# Fitting a nanobody to the PilZN domain of YcgR

The surface this nanobody covered was mostly beta strand, with a few loop residues alongside, and it mixed hydrophobic side chains with polar and charged ones. It belongs to a PilZN domain-containing protein from Nitrospinota, annotated as the type III secretion system flagellar brake protein YcgR.

The target sequence, possibly a single domain of that protein: MAIESADIPFVMGQKVTATIRGEVFSVCIRGWLKGQYVITDLPKVGGDVYRVAPQTGVQIHFIKDGLFVNFKSSASYALAQAISLLVIEYPRNADMHNLRKFERFKANIPATFFMKKVIKNLKIPELSGISAQAGR

The starting nanobody: QVQLQESGGGLVQPGGSLRLSCAASGLTFSILFMSWYRQAPGKERELVATTLADPSLTQYADSVKGRFTISRDNAKNTVSLQMNSLKPEDTAVYYCNLGVDRGWGTEDYWGQGTQVTVSS

Predicted structure:
């Protein structure tokens, strides 16, 4: 029986594995808003930021208290200035395996959390300004 | 076609050490997690240790912390369990478990098990 309404158990500072274009990185969760975004550290290679273009595939997996979590998403944008962060889309579903109780399930995030037309109608200047400057 | 083969079990005295190994063959997909479970007679199978590709993403059962160490060799698709300071209550069949990325979900595979017996 699938657990339909389970939230992804993000914890601030949670160390996760991010796989991007076949390369594996260890980064931390820095924030999230259900149905909108997840924020991690921007990966680094040899001390230099790892460049991540919008729409690049990003797979995240981690374990917390015996729960293995795995999901795929895509990059929205990266901040590589005074702070180095990667913003990815909040996933629509995640594989979850409770390794201690032999329970496997999919967490499906209800579509109502992904109503981007509501965000568009509300006109959130901070996000709109960043997206408009990404260029063409 | 995925096959897991455990090895390294045996009989050991209390306080002794064993190293279990599990080699995977037939894999065409990425391994997301590698775990060891154990099952003592009359008890439910329990998680002993699990690790992701980054070894800092590793968890242990409380009963084995400080005594057991899980490690994986991603190039050889092998996971090992170093078991030190063994106690009679560690006696069990130990099973290797892998979680594999199938693109649309995670699928796990199980080994056949290897017996560990801790007795004088």
């Amino acid at each position: 029986m699938a657990i339909e309404s389970a939230d992804i158990p993000f914890v601030m500072g949670q160390k996760v594995t991010a796989t991007i274009r076949g390369e594996v990185f260890s980064v931390c969760i820095r924030g999230w808003l259900k149905g909108q975004y997840v924020i991690t550290d921007l990966p680094k290679v040899g001390g230099d930021v790892y460049r991540v273009a919008p729409q690049t595939g990003v797979q995240i997996h981690f374990i917390k208290d015996g729960l293995f979590v795995n999901f795929k998403s895509s990059a929205s944008y990266a901040l590589a200035q005074a702070i180095s962060l990667l913003v990815i889309e909040y996933p629509r579903n995640a594989d979850m395996h409770n390794l201690r109780k032999f329970e496997r399930f999919k967490a499906n995030i209800p579509a109502t959390f992904f109503m981007k037309k509501v965000i568009k109608n509300l006109k959130i200047p901070e996000l709109s300004g960043i997206s408009a400057q990404a260029g063409r | 076609q995925v096959q897991l083969q455990e090895s390294g079990g045996g009989l050991v005295q209390p306080g002794g050490s064993l190293r279990l190994s599990c080699a995977a063959s037939g894999l065409t997909f990425s391994i997301l997690f590698m775990s060891w479970y154990r099952q003592a007679p009359g008890k439910e199978r329990e998680l002993v240790a699990t690790t992701l590709a980054d070894p800092s993403l590793t968890q242990y059962a409380d009963s084995v912390k400080g005594r057991f160490t899980i490690s994986r060799d991603n190039a050889k698709n092998t996971v090992s369990l170093q078991m030190n300071s063994l106690k009679p209550e560690d006696t069990a069949v130990y099973y290797c478990n892998l979680g594999v990325d199938r693109g649309w979900g995670t699928e796990d595979y199980w080994g056949q098990g290897t017996q560990v017996t801790v007795s004088s």

All structures and binding outcomes here were computer predictions, not measurements. Numbering runs sequentially along each chain rather than following an antibody scheme. Each variant mutated the best nanobody so far, called the reference, and was compared with it.

## 1. Leucine 32 to phenylalanine

Mutating leucine 32 to phenylalanine in CDR1 increased predicted binding. The leucine had rested against the target's Phe68, while the ring also reached His61 and Asn70. That broader coverage probably outweighed the loss of hydrogen bonds from the binder's Trp104 and Thr106. This variant became the reference.

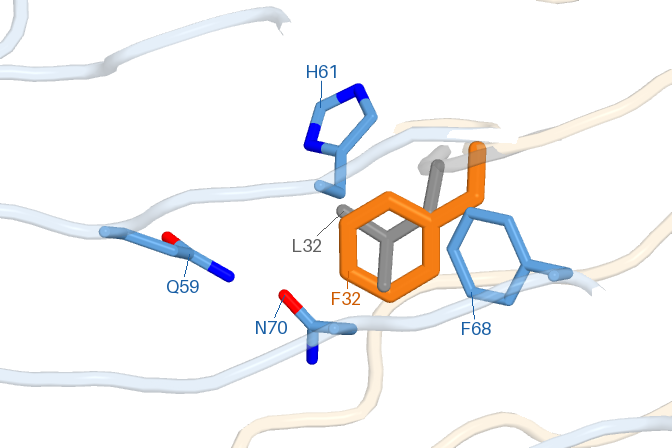
Leucine 32 (old side chain, gray) to phenylalanine (new, orange), with target residues Gln59, His61, Phe68 and Asn70 in blue. The close-ups each come from a single predicted structure, whose polar contacts are dashed; some don't hold up in repeat predictions, and the text doesn't count them.

## 2. Threonine 50 to tyrosine, aspartate 54 to threonine

I'd call this CDR2 pair, threonine 50 to tyrosine and aspartate 54 to threonine, a big loser for predicted binding. Thr50 had nestled against the target's Ile63 and Leu99, and Asp54 had hydrogen-bonded to its Ser26. The variant found no reliable binding position. Crowding by tyrosine or loss of that bond could have been responsible.

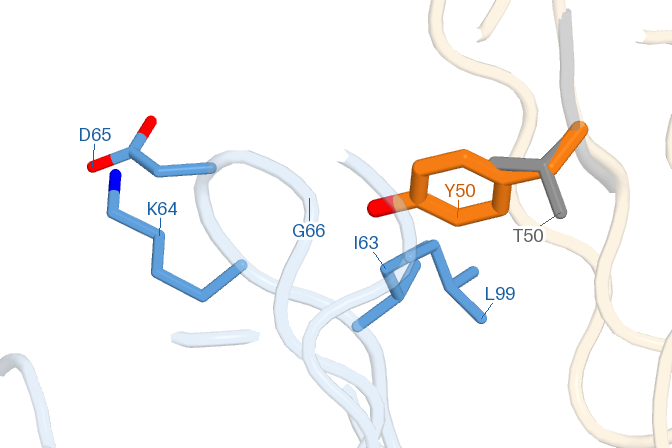
Threonine 50 to tyrosine, overlaid on the reference pose, with target Ile63, Lys64, Asp65, Gly66 and Leu99.

## 3. Threonine 106 to arginine

With threonine 106 changed to arginine in CDR3, the binder was predicted to be far looser than the reference. The threonine had only grazed the target's Phe68, Asp95 and His97, yet the variant could not be placed with confidence. Arginine might have paired with Asp95, but was perhaps too long, or too near the target's positive Arg104.

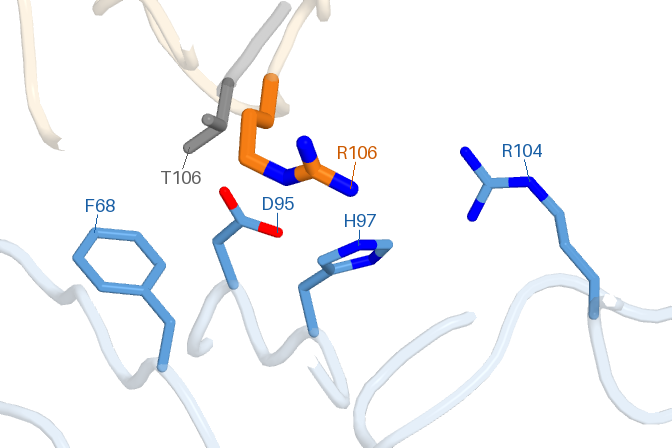
Threonine 106 to arginine, with target Phe68, Asp95, His97 and Arg104.

## 4. Leucine 52 to lysine

When leucine 52 to lysine was modeled, the complex was severely destabilized. This CDR2 leucine had sat against the target's Phe62, Ile63 and Phe68, and no convincing arrangement emerged with lysine. Burying a charge in such a hydrophobic patch was probably costly.

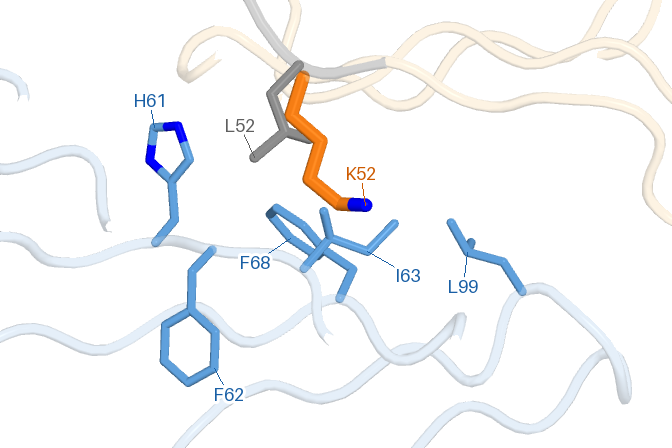
Leucine 52 to lysine, overlaid on the reference pose, with target His61, Phe62, Ile63, Phe68 and Leu99.

## 5. Phenylalanine 32 to tryptophan

For phenylalanine 32 to tryptophan, we'd expect weaker binding than the reference's. Tryptophan kept the contacts with the target's His61 and Phe68 but lost Asn70. A single ring apparently fitted this spot better than either leucine or a bulkier double ring.

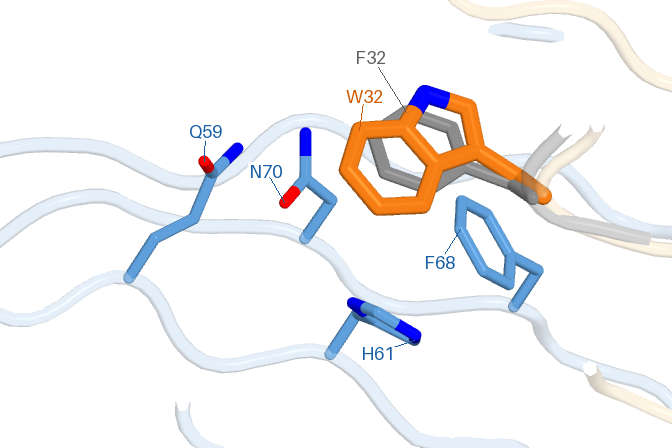
Phenylalanine 32 to tryptophan, with target Gln59, His61, Phe68 and Asn70.

## 6. Aspartate 54 to serine, aspartate 108 to glutamine

Together, aspartate 54 to serine and aspartate 108 to glutamine sharply decreased predicted binding, leaving the nanobody's placement uncertain. Asp54 had hydrogen-bonded to the target's Ser26, while Asp108 in CDR3 had formed a salt bridge with its Arg104. Neutral glutamine cannot form that bridge, but either mutation might have done the damage.

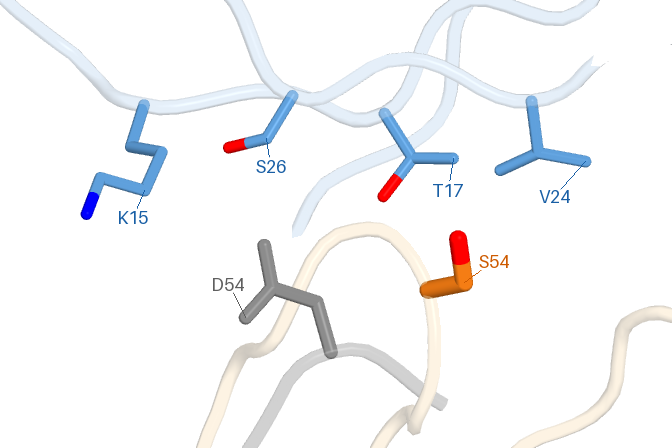
Aspartate 54 to serine, overlaid on the reference pose, with target Lys15, Thr17, Val24 and Ser26.

## 7. Serine 56 to tryptophan

I'd count serine 56 to tryptophan in CDR2 as a heavy loss for modeled binding. Serine had hydrogen-bonded to the target's Lys15, whereas tryptophan leaned on its Ser26. The nanobody shifted, perhaps to make room, and its Leu47, Asp54 and Asp108 lost their respective interactions with the target's Arg100, Ser26 and Arg104.

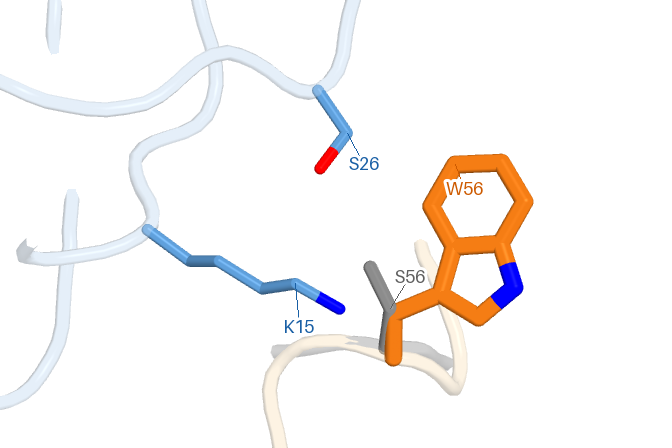
Serine 56 to tryptophan, with the reference overlaid on the variant's pose, beside target Lys15 and Ser26.

## 8. Leucine 52 to tyrosine

Changing leucine 52 to tyrosine gave a binder predicted to hold much more loosely. Leucine's packing against the target's Phe62, Ile63 and Phe68 gave way to no dependable fit. An aromatic ring can suit hydrophobic neighbors, but this one was probably too large, or its hydroxyl too polar.

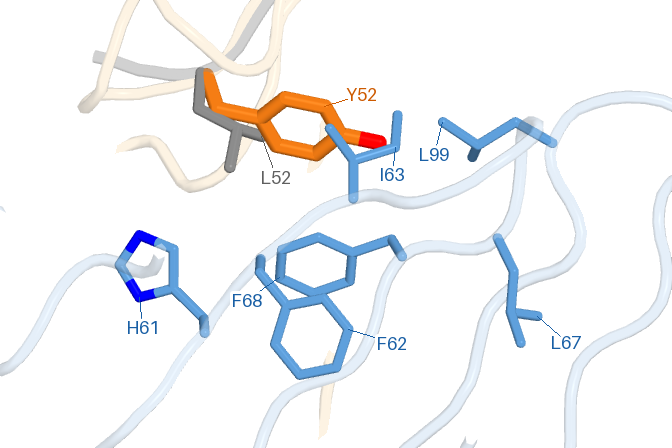
Leucine 52 to tyrosine, overlaid on the reference pose, with target His61, Phe62, Ile63, Leu67, Phe68 and Leu99.

## 9. Serine 56 to alanine, glycine 103 to leucine

Modeling serine 56 to alanine with glycine 103 to leucine greatly destabilized the complex, which had no trustworthy pose. Alanine removed the hydroxyl that had bonded to the target's Lys15. Gly103 had merely brushed the target's Lys72, but may have given CDR3 needed flexibility. The two effects could not be separated.

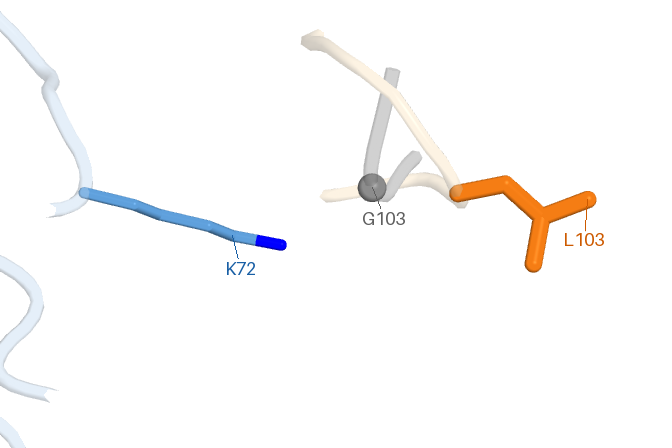
Glycine 103 to leucine, overlaid on the reference pose, with target Lys72.

## 10. Phenylalanine 33 to methionine, threonine 50 to asparagine

With phenylalanine 33 to methionine and threonine 50 to asparagine, we'd expect far weaker binding. Phe33 in CDR1 had covered the target's Phe68, His97 and Leu99, and Thr50 had met its Ile63 and Leu99. The variant had no clear docking position. Losing a ring, adding an amide, or both may have spoiled the packing around Leu99.

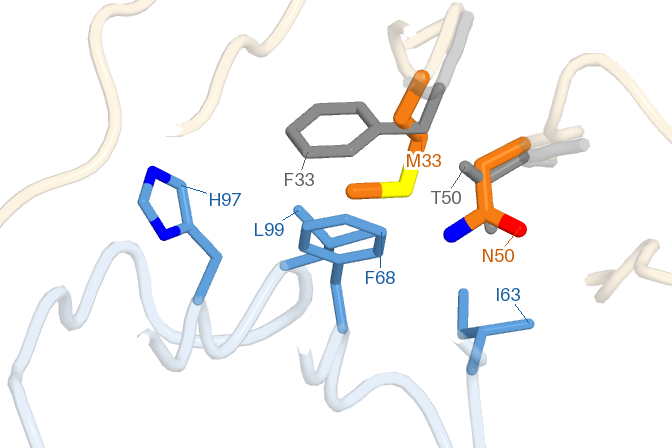
Phenylalanine 33 to methionine and threonine 50 to asparagine, overlaid on the reference pose, with target Ile63, Phe68, His97 and Leu99.

## 11. Phenylalanine 33 to tyrosine

Phenylalanine 33 to tyrosine raised predicted binding. The ring still lay against the target's Phe68 and Leu99, and the contact with its His97 became a hydrogen bond. Adding a hydroxyl while preserving the hydrophobic packing probably explained the gain. This became the new reference.

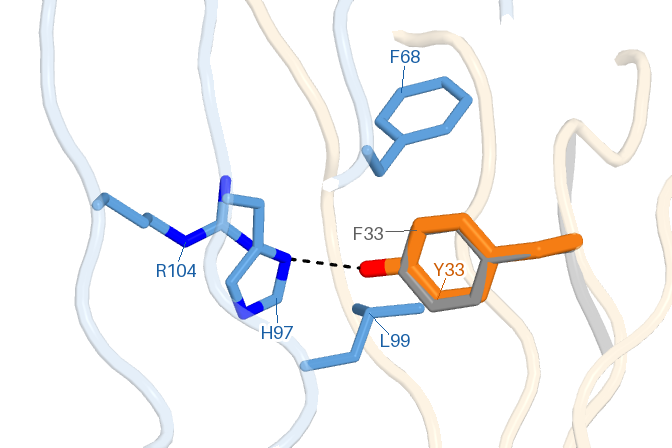
Phenylalanine 33 to tyrosine, with target Phe68, His97, Leu99 and Arg104.

## 12. Glutamate 107 to valine

I'd call glutamate 107 to valine neutral for predicted binding. Both side chains at this CDR3 position only skimmed the target's Arg104, suggesting that the glutamate's charge had contributed little. The reference kept its glutamate.

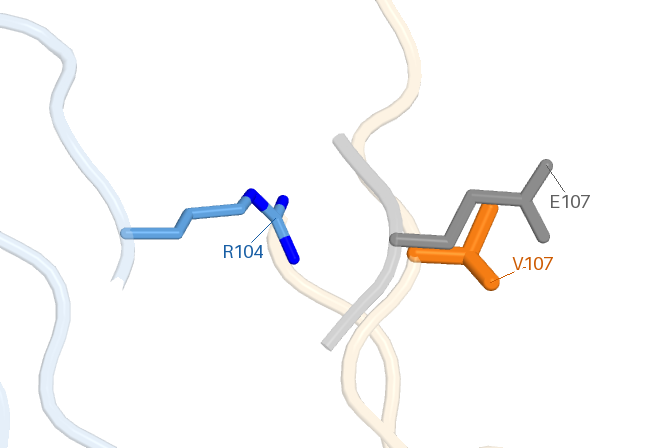
Glutamate 107 to valine, with target Arg104.

## 13. Leucine 52 to valine

Shortening leucine 52 to valine left the binder likely looser than the reference, as modeled. Valine kept the target's Ile63 but no longer reached Phe62 or Phe68, and the binder's Thr50, Ser56 and Leu57 also lost contacts. Alongside lysine and tyrosine, this suggested that the patch needed both leucine's size and its hydrophobicity.

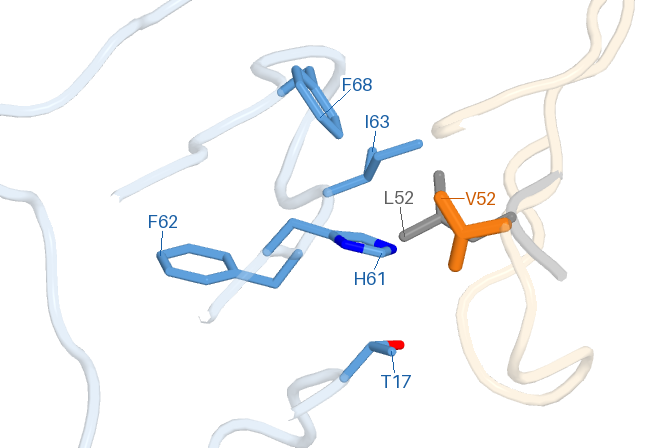
Leucine 52 to valine, with target Thr17, His61, Phe62, Ile63 and Phe68.

## 14. Serine 35 to lysine

When serine 35 to lysine was modeled, the complex became far less stable and could not be positioned reliably. The serine, at the end of CDR1, had made only glancing contact with the target's Leu99. There may have been no room for a long, charged side chain beside that leucine.

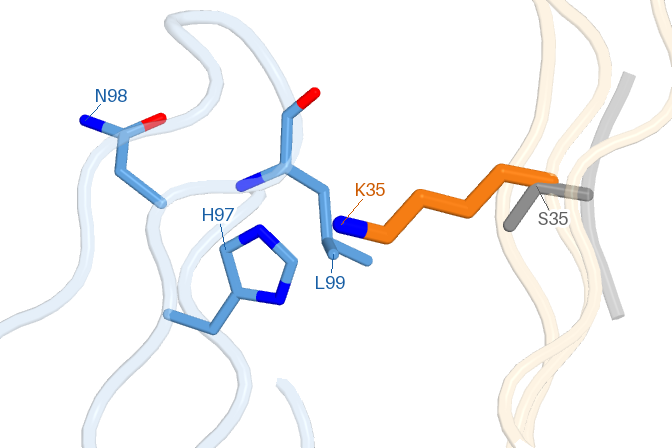
Serine 35 to lysine, overlaid on the reference pose, with target His97, Asn98 and Leu99.

## 15. Leucine 57 to methionine, aspartate 108 to glutamate

For leucine 57 to methionine with aspartate 108 to glutamate, we'd expect stronger binding than the reference's. In CDR2, methionine packed against the target's Lys15 and Val16, as leucine had. The longer glutamate kept the salt bridge to the target's Arg104 and added packing against it and His97.

Elsewhere, the binder's Gln59 gained contact with the target's Asp65. Its Gly103 and Trp104 formed backbone hydrogen bonds to the target's Lys72 and Lys106, while its Thr106 lost one to Arg104. Neither mutation was tested alone, so neither could take the credit. Both were kept.

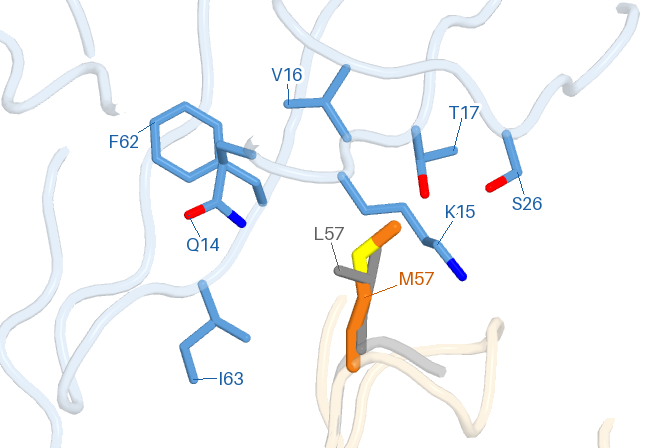
Leucine 57 to methionine, with target Gln14, Lys15, Val16, Thr17, Ser26, Phe62 and Ile63.

## What the target wants

The best design carried Phe32, Tyr33, Met57 and Glu108. It was predicted to bind far better than the starting nanobody, with a confidently modeled interface.

The final sequence: QVQLQESGGGLVQPGGSLRLSCAASGLTFSIFYMSWYRQAPGKERELVATTLADPSMTQYADSVKGRFTISRDNAKNTVSLQMNSLKPEDTAVYYCNLGVDRGWGTEEYWGQGTQVTVSS

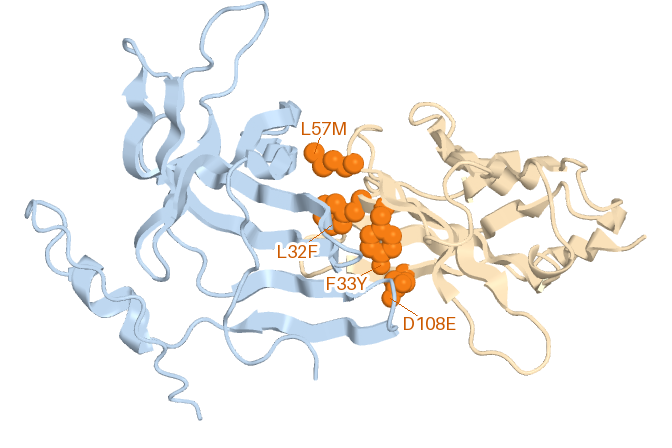
The final complex, with the target pale blue, the binder pale orange and the mutated side chains as orange spheres.

The predictions favored closely fitted side chains around the target's Phe68: the binder's Phe32, Leu52 and Tyr33, the last also hydrogen-bonding to the target's His97. The binder's Thr50 and framework Leu47 met the target's Leu99, while framework Tyr37, Arg45 and Trp110 covered its Phe102, though the framework went untested.

Around that core, the favored binder had small polar residues at 54 and 56 (aspartate and serine) for the target's Ser26 and Lys15, a hydrophobic one at 57 for its Val16, and an acidic one at 108 for its Arg104. Support for 54, 57 and 108 came from contacts and paired mutations only. Binder position 107 tolerated valine.

The predictions argued against tryptophan at binder positions 32 and 56, a smaller, aromatic or charged residue at 52, and long, positive side chains at 35 and 106, where even a light contact did not mean there was freedom to mutate.